The target was spermidine N1-acetyltransferase from Gammaproteobacteria.

Target sequence: MSYSEIESLIKAEQMRQKKSFIDTDDIDKYIFKIKSNAEFITHYTSGQCAGFIAFYCNEPTKKIAFITLVLLAPEFRGKGLASNLINYVIEHCKKNKFEKCSLEVRKDNLSAIKLYEKHGFKIKQDCDAKLLMSISF

Starting minibinder sequence: DEELELFKNEDGNKIVIVERNGSYVTVTIIVYDKDGDDRIEIIRRYPASGSESFEELALKFLKLV

A model of the two together, with the target as the first chain:
């Protein structure tokens, strides 16, 4: 159901971008791990899966959320849907009294960085090819 | 072994589906737009060894959405 469409989107993007999308040799193992540990918010429009956001809520003492993946189907990009999904996670964090939400983004993904900054995320660390960004509540 | 229960909130715009598949429980929350054209699905898995009933899980997640 929702998992099968999530898996299809991940596999299609991995075929397009290879390790530039997810740096793994075993995409099925990656998918199994996030299905077991992440929470998914999936947006459907007119019966079509437009995209999803996956995030972890597994910091037991500090209420720190971590966005691990934001992915839209190509035909739904550039329409504000990623902003809506990010906003759902932010509101979830506030409602459940999380202290912080963090993510990692590739340094060369300038549009994603700009999108996260628009939502109040700030760059916290420079980690090789990636940036750590966070928002505090 | 496999069970599935469905719960709705009073307004009918939220449905929680709780399903047990052996070693895990999957909770899916479906939130419908007013016009019914868009929907959001929220999904998470839990180990089946938890003590919470399907109704308790559903009420917990209806409050979060």
């Amino acid at each position: 159901m929702s998992y099968s469409e999530i898996e299809s989107l991940i596999k299609a993007e991995q075929m397009r971008q290879k390790k530039s999308f997810i740096d793994t040799d075993d995409i099925d193992k990656y998918i199994f791990k996030i299905k077991s540990n992440a929470e998914f918010i999936t947006h459907y429009t007119s019966g079509q899966c437009a995209g999803f956001i996956a995030f972890y809520c597994n910091e037991p003492t500090k209420k720190i959320a971590f966005i691990t993946l934001v992915l839209l189907a190509p035909e739904f990009r550039g329409k504000g849907l990623a902003s809506n999904l990010i906003n759902y996670v932010i509101e979830h964090c506030k409602k459940n009294k999380f202290e912080k939400c963090s993510l990692e983004v590739r340094k060369d993904n300038l549009s994603a960085i700009k999108l996260y900054e628009k939502h109040g995320f700030k760059i916290k660390q420079d980690c090789d090819a990636k940036l750590l960004m966070s928002i505090s509540f | 072994d496999e069970e599935l229960e469905l719960f709705k909130n009073e307004d009918g715009n939220k449905i929680v589906i709780v399903e047990r598949n052996g070693s895990y429980v999957t909770v899916t929350i479906i939130v419908y737009d007013k016009d019914g054209d868009d929907r959001i699905e929220i999904i998470r898995r839990y180990p089946a060894s938890g003590s919470e009933s399907f109704e308790e899980l559903a009420l917990k997640f209806l409050k979060l959405v």

All structures and binding outcomes described here were predicted by computation, and none was measured.

## Step 1: Arg39

The first replacement changed the binder's arginine 39 to tryptophan. Located in the fourth strand, the arginine lay against target Tyr44 and shared a backbone hydrogen bond with it. Predicted binding was unchanged, and the starting design remained the parent. Tryptophan kept both interactions and also reached target Gly47, suggesting that its broad ring could stand in for the long arginine side chain.

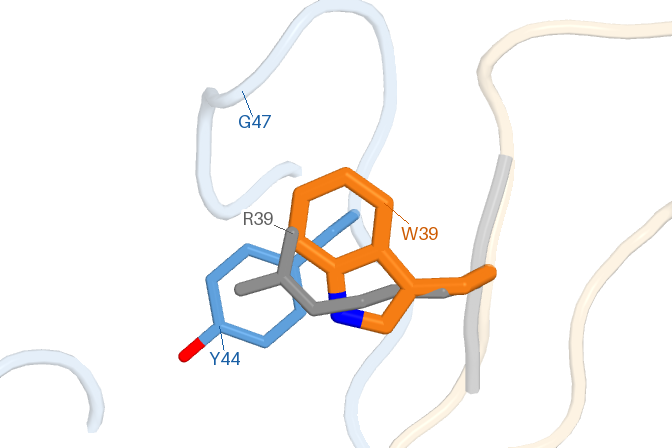
Arginine 39 to tryptophan beside target Tyr44 and Gly47, with the old side chain gray, the new one orange and target residues blue. Dashes in these pictures mark polar contacts in a single prediction; a bond that most other predictions lack is treated as absent in the text.

## Step 2: Glu41

Further along that strand, glutamate 41 was changed to glutamine. The glutamate hydrogen-bonded to target Ser2, paired with the Thr42 backbone and rested on Tyr44. The replacement was predicted to be neutral and was not adopted. Glutamine contacted the same residues, bonding to the backbone of Ser2, so the negative charge appeared dispensable.

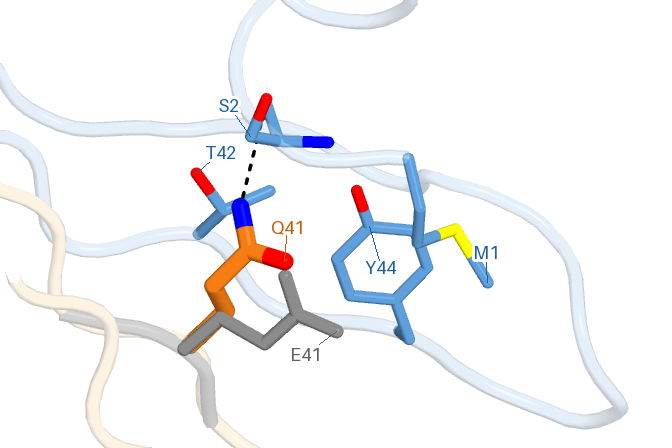
Glutamine replacing Glu41, with target Ser2, Thr42 and Tyr44.

## Step 3: Arg39, Arg44 and Gly50

This step combined arginine 39 to tyrosine, arginine 44 to lysine and glycine 50 to leucine. Arg39 lay on target Tyr44, Arg44 formed a salt bridge with target Glu39, and Gly50 occupied a loop without target contact. The combination was predicted to weaken binding and was discarded. Tyrosine and lysine preserved their predecessors' interactions and leucine added none, leaving the decline unexplained by the contacts.

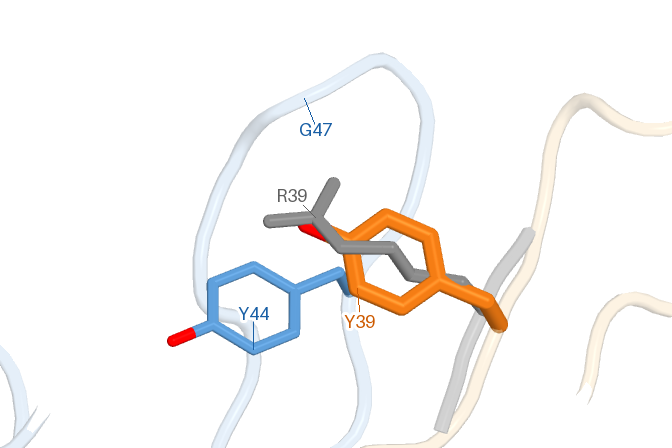
Arginine 39 to tyrosine, beside target Tyr44 and Gly47.

## Step 4: Ile40, Glu41 and Arg45

Isoleucine 40 to methionine, glutamate 41 to glutamine and arginine 45 to isoleucine were tested together. Ile40 nestled against target His43 and Tyr88, Glu41 touched Ser2, Thr42 and Tyr44, and Arg45 lay on Tyr3 near Lys35. The set was predicted to be severely damaging and was rejected. No reliable bound structure emerged. Since Gln41 had been tolerated alone, suspicion fell on the other two replacements.

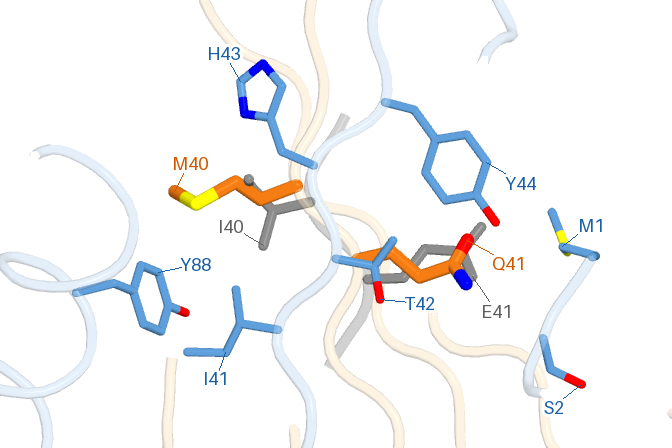
Glutamate 41 to glutamine and isoleucine 40 to methionine, near target Ser2, His43, Tyr44 and Tyr88.

## Step 5: Leu4, Ile40 and Leu64

Next came leucine 4 to lysine, isoleucine 40 to leucine and leucine 64 to lysine. Leu4, in the first strand, had no stable target contact. Ile40 touched target His43 and Tyr88, while the helical Leu64 grazed Lys95 and Asn96. Predicted binding improved, and this variant became the parent. Leu40 kept both ring contacts and added target Ile41, perhaps fitting this largely nonpolar patch better. Lys64 also brushed target His92, Lys4 remained uninvolved, and Arg44 lost its salt bridge. No single replacement could be credited.

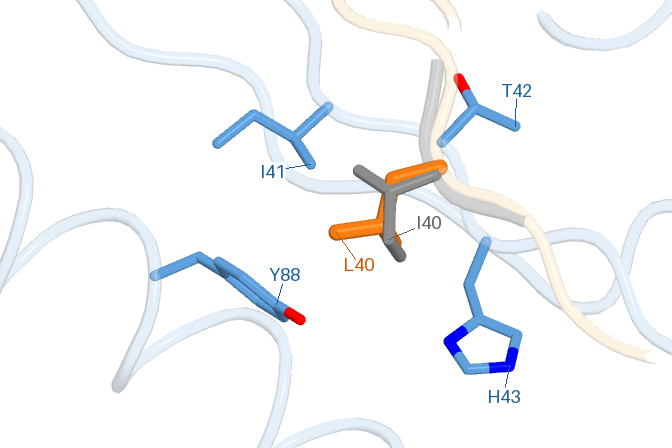
Isoleucine 40 to leucine, among target Ile41, His43 and Tyr88.

## Step 6: Arg39

Arginine 39, still lying on target Tyr44, was changed to lysine. This was predicted to be harmful, so the parent stood. Lysine retained the packing and backbone bond, and Arg44 regained its salt bridge, but binder Ile42 and Ile43 lost contact with target Glu39 and Ser2, respectively. Given the tolerance of tryptophan, a broad, flat side chain may have mattered more than positive charge.

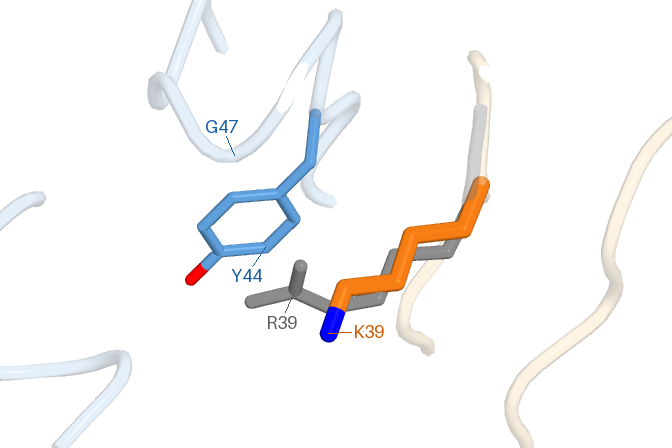
Lysine in place of Arg39, beside target Tyr44 and Gly47.

## Step 7: Glu41, Arg44 and Arg45

The replacements were glutamate 41 to threonine, arginine 44 to methionine and arginine 45 to lysine. The original residues touched target Thr42 and Tyr44, Glu39, and Tyr3 and Lys35, respectively. Predicted binding was reduced, and none was kept. Thr41 held its backbone bond but no longer reached Tyr44, and Met44 touched Glu39 and His92. Lys45 left Tyr3, hydrogen-bonding to Lys35 and Asn58 instead. Lost packing on the two tyrosines plausibly contributed.

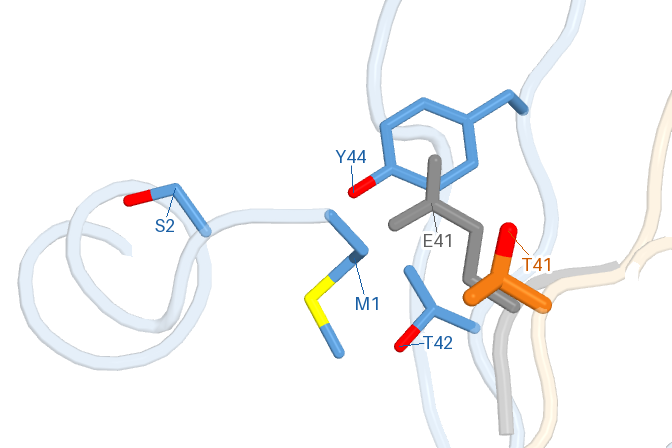
Glutamate 41 to threonine, with target Ser2, Thr42 and Tyr44.

## Step 8: Ile42 and Arg45

Isoleucine 42 to proline was paired with arginine 45 to glutamine. Ile42 sat against target Glu39 and Ile41, and Arg45 against Tyr3 and Lys35. The pair was predicted to weaken binding sharply and was dropped. The complex could not be modelled with confidence. Proline lacks a backbone NH and may have distorted the strand, although losing Arg45 could also have been responsible.

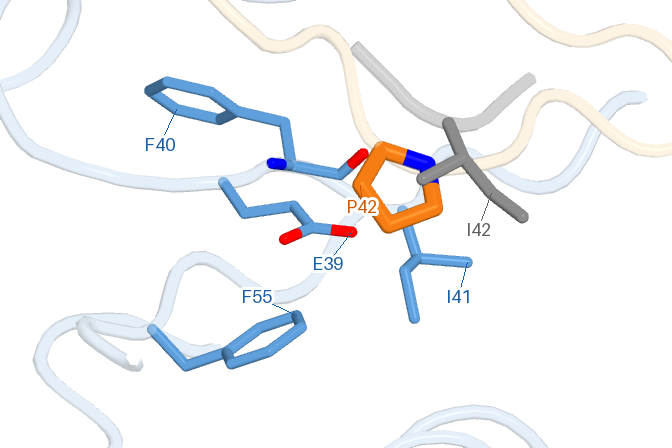
Isoleucine 42 to proline, overlaid on the parent's pose near target Glu39, Ile41 and Phe55.

## Step 9: Tyr24, Ile43 and Arg44

This variant carried tyrosine 24 to methionine, isoleucine 43 to leucine and arginine 44 to asparagine. Tyr24, in the third strand, skimmed target Phe32 and Ser36. Ile43 touched Ser2 and Tyr3 and paired with the Phe40 backbone, while Arg44 lay on Glu39. The changes were predicted to be deleterious and were set aside. Met24 made no lasting contact and Leu43 lost Ser2, while Asn44 still touched Glu39. Looser packing was a possible cause.

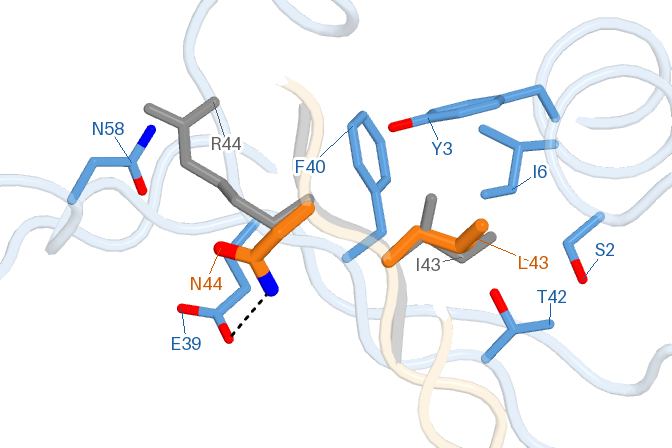
Isoleucine 43 to leucine and arginine 44 to asparagine, near target Ser2, Tyr3, Glu39 and Phe40.

## Step 10: Asp38, Arg44 and Arg45

Aspartate 38 to lysine accompanied arginine 44 to serine and arginine 45 to tyrosine. Asp38 hydrogen-bonded to target Thr45, and the arginines rested on Glu39 and on Tyr3 and Lys35, respectively. Predicted binding fell steeply, and the parent was retained. With no trustworthy model of the complex, the cause could not be located.

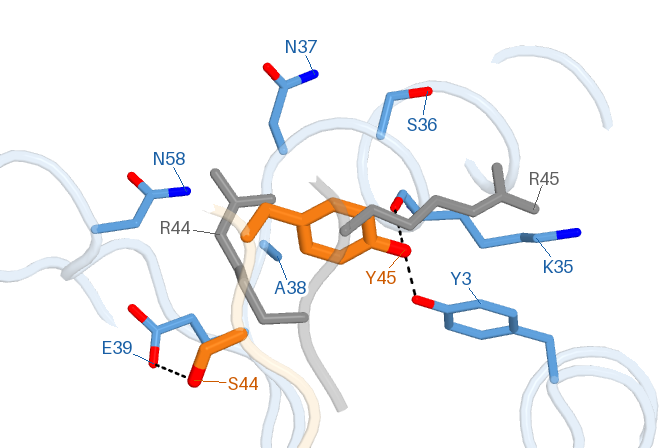
Arginine 45 to tyrosine and arginine 44 to serine, near target Tyr3, Lys35 and Glu39.

## Step 11: Arg45

Arginine 45 to tyrosine was then examined alone, at the contact with target Tyr3 and Lys35. It was predicted to be highly damaging and was rejected. Again no dependable pose was found, so this replacement could have accounted for the preceding result. Despite the like charge of Lys35, arginine's reach and flat tip apparently suited this site better than a rigid ring.

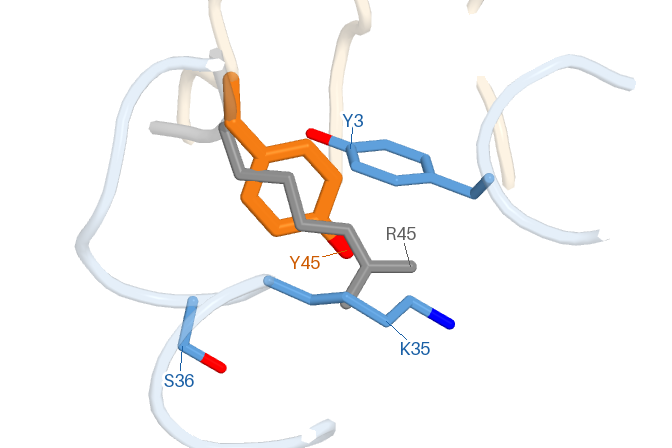
Arginine 45 to tyrosine, with target Tyr3, Lys35 and Ser36.

## Step 12: Glu41

Changing glutamate 41 to arginine reversed the charge beside target Thr42 and Tyr44. The replacement was predicted to be tolerated, and the parent stayed. Arginine maintained both contacts, while hydrogen bonds were gained at binder positions 45 and 64 and lost at 37 and 38. Side-chain length seemed more relevant here than charge.

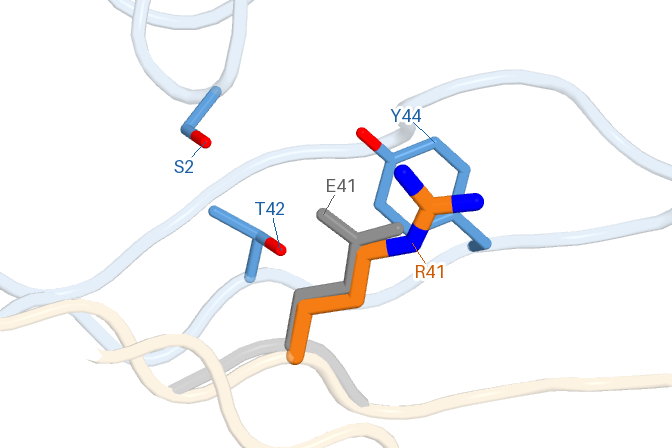
Glutamate 41 to arginine, near target Ser2, Thr42 and Tyr44.

## Step 13: Tyr24, Asp38 and Arg45

Tyrosine 24 to glutamate, aspartate 38 to arginine and arginine 45 to proline were introduced together. Tyr24 grazed target Phe32 and Ser36, Asp38 bonded to Thr45, and Arg45 lay on Tyr3 and Lys35. The set was predicted to be harmful and was not kept. Glu24 made no stable contact, Arg38 turned to target Tyr44 and formed a salt bridge with Glu5, and Pro45 touched Asn37 and Ala38. These gains apparently could not offset the losses, which included Leu40's packing on target His43.

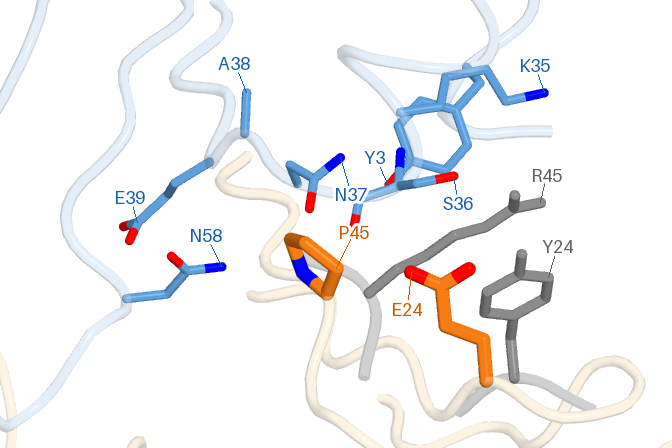
Arginine 45 to proline and tyrosine 24 to glutamate, with target Tyr3, Lys35, Asn37 and Ala38.

## Step 14: Gly36 and Val65

Two loop positions changed, glycine 36 to serine and valine 65 to leucine. Gly36 had no steady partner, and the terminal Val65 only brushed target Lys95. The pair was predicted to strengthen binding and gave the next parent. Ser36 stayed out of contact, while the Leu65 backbone bonded to Lys95. Binder Asp38 and Arg45 gained hydrogen bonds to target His43 and Tyr3, although Asp37 lost its backbone pairing with Ser46. A subtle reseating of the binder may have been responsible.

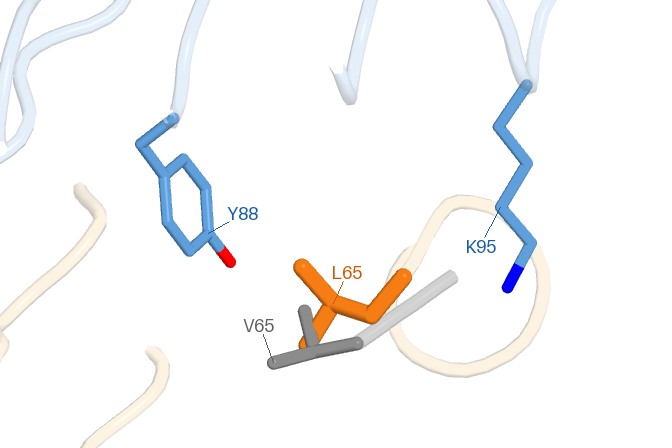
Valine 65 to leucine, beside target Tyr88 and Lys95.

## Step 15: Ile29

In the third strand, isoleucine 29, which made no stable target contact, was changed to leucine. This was predicted to be advantageous and was carried forward. Leucine also made no contact. Binder Lys63 gained a backbone bond to target Lys95, while Lys64 and Leu65 lost backbone bonds and Leu40 left target Ile41. These shifts did not explain the gain, which may have arisen from packing within the binder.

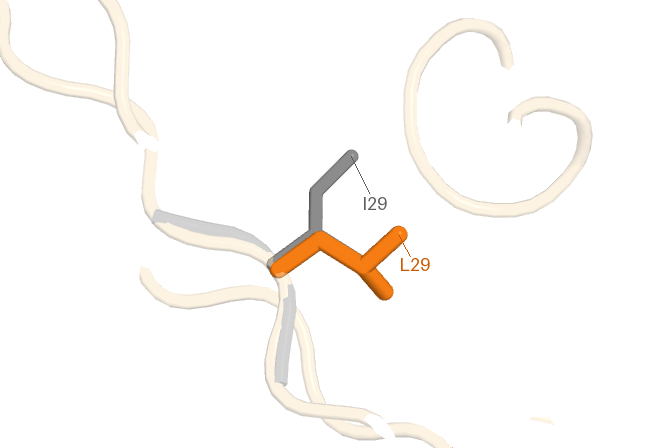
Isoleucine 29 to leucine, with no target residue close enough to show.

## Step 16: Glu41

Glutamate 41 to glutamine was revisited in the new parent, where the glutamate touched target Ser2, Thr42 and Tyr44. Predicted binding was unchanged, and glutamate was retained. Glutamine kept the latter two contacts but not the Ser2 hydrogen bond, which therefore seemed to contribute little.

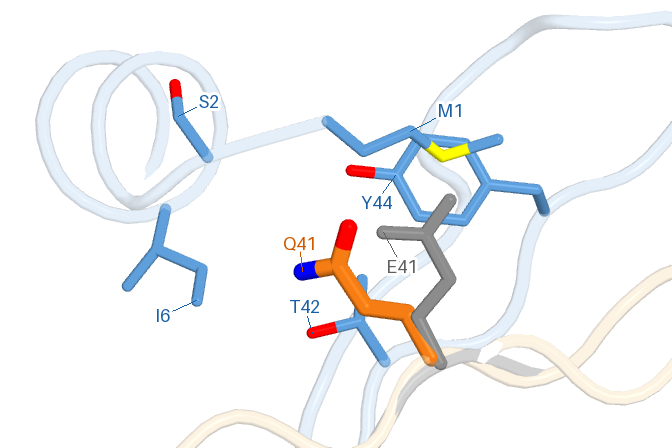
Glutamine at position 41 in place of glutamate, near target Ser2, Thr42 and Tyr44.

## Step 17: Asp11 and Asn13

Aspartate 11 to glutamate and asparagine 13 to threonine altered a loop with no regular target contact. They were predicted to be harmless but were not adopted. Neither new residue engaged the target, consistent with a loop that tolerated polar exchanges.

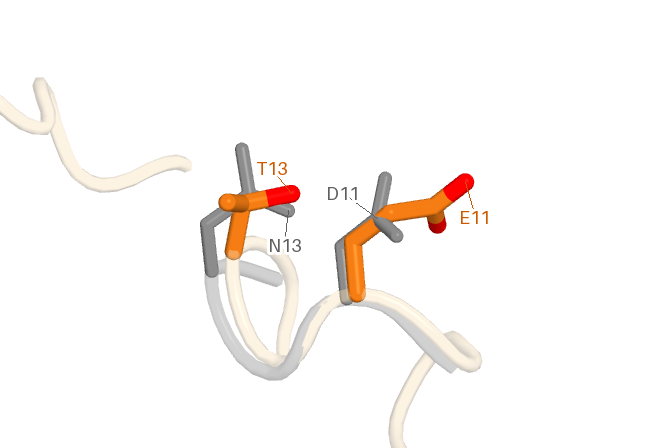
Aspartate 11 to glutamate and asparagine 13 to threonine, with no target residue close enough to show.

## Step 18: Tyr32, Ile42 and Gly50

This step joined tyrosine 32 to isoleucine, isoleucine 42 to leucine and glycine 50 to leucine. Only Ile42 had steady target partners, Glu39 and Ile41. The combination was predicted to be neutral, leaving the parent in place. Leu42 kept both contacts and added target Phe55, and the other two remained uninvolved. Lost hydrogen bonds, including those from Asp38 and Arg44, may have balanced the gains.

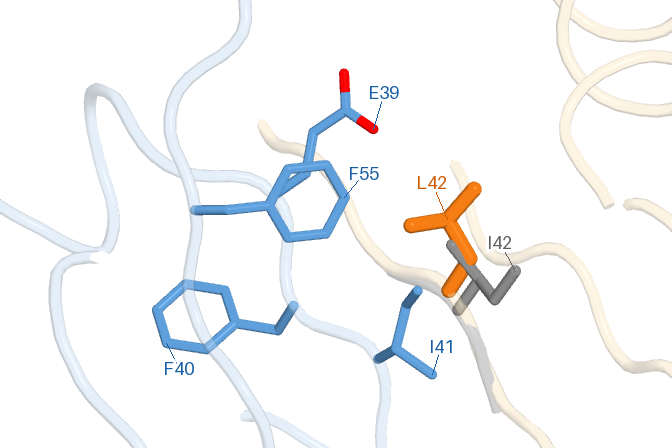
Isoleucine 42 to leucine, among target Glu39, Ile41 and Phe55.

## Step 19: Asp38, Arg39 and Leu40

Aspartate 38 to asparagine, arginine 39 to asparagine and leucine 40 to histidine changed consecutive strand residues. Asp38 hydrogen-bonded to target His43 and Thr45, Arg39 lay on Tyr44, and Leu40 touched His43 and Tyr88. Predicted binding was reduced, and the variant was discarded. Asn38 lost the His43 bond, Asn39 kept its contacts, and His40 hydrogen-bonded to both rings. Those new bonds may not have repaid the cost of burying a polar group.

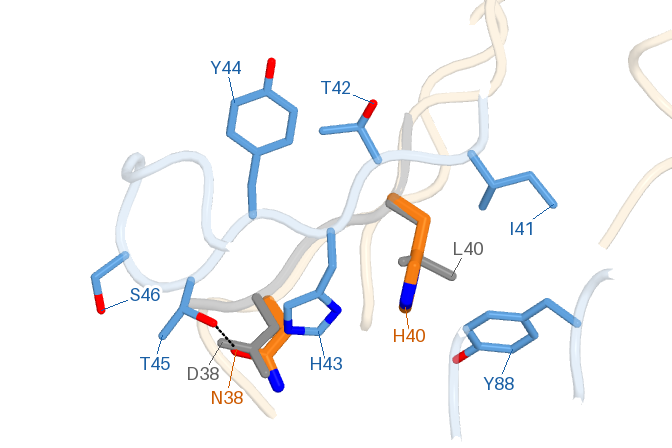
Leucine 40 to histidine and aspartate 38 to asparagine, near target His43, Thr45 and Tyr88.

## The final design

The best design was the parent from step 15, with a confidently modelled interface and predicted binding far better than at the start. It carried Lys4, Leu40 and Lys64 from step 5, Ser36 and Leu65 from step 14, and Leu29.

Final sequence: DEEKELFKNEDGNKIVIVERNGSYVTVTLIVYDKDSDDRLEIIRRYPASGSESFEELALKFLKKL

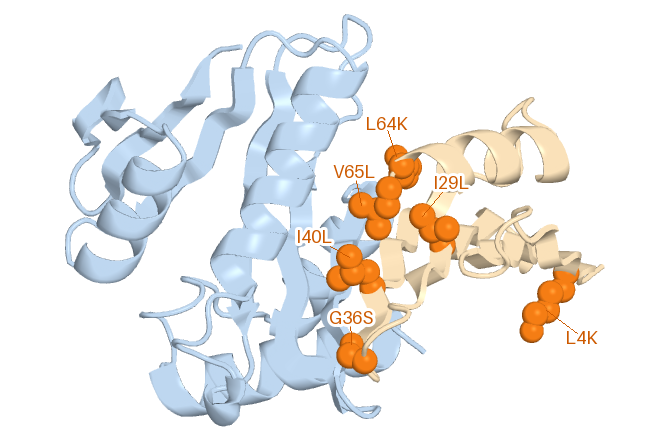
The final complex, with the target pale blue, the binder pale orange and side chains differing from the start as orange spheres.

The predictions favored a binder strand, residues 38 to 45, paired with the target's strand through backbone bonds from positions 39, 41 and 43 to Tyr44, Thr42 and Phe40. On the binder, they favored aspartate at 38 for hydrogen bonding, arginine or tryptophan at 39, and a long polar side chain at 41, regardless of charge. Aliphatic residues suited positions 40, 42 and 43, with Leu40 against target His43 and Tyr88. Arg44 faced target Glu39, and Arg45 lay on Tyr3. At the binder's C-terminus, Lys64 formed a salt bridge with target Glu39 and Leu65 rested on Tyr88.

The clearest replacements to avoid were tyrosine at 45 and lysine at 39, each predicted to be harmful alone. Every other variant lacking Arg44 or Arg45 also fared worse, as did those with proline at 42, threonine at 41, or methionine or histidine at 40, although these were tested only in combination.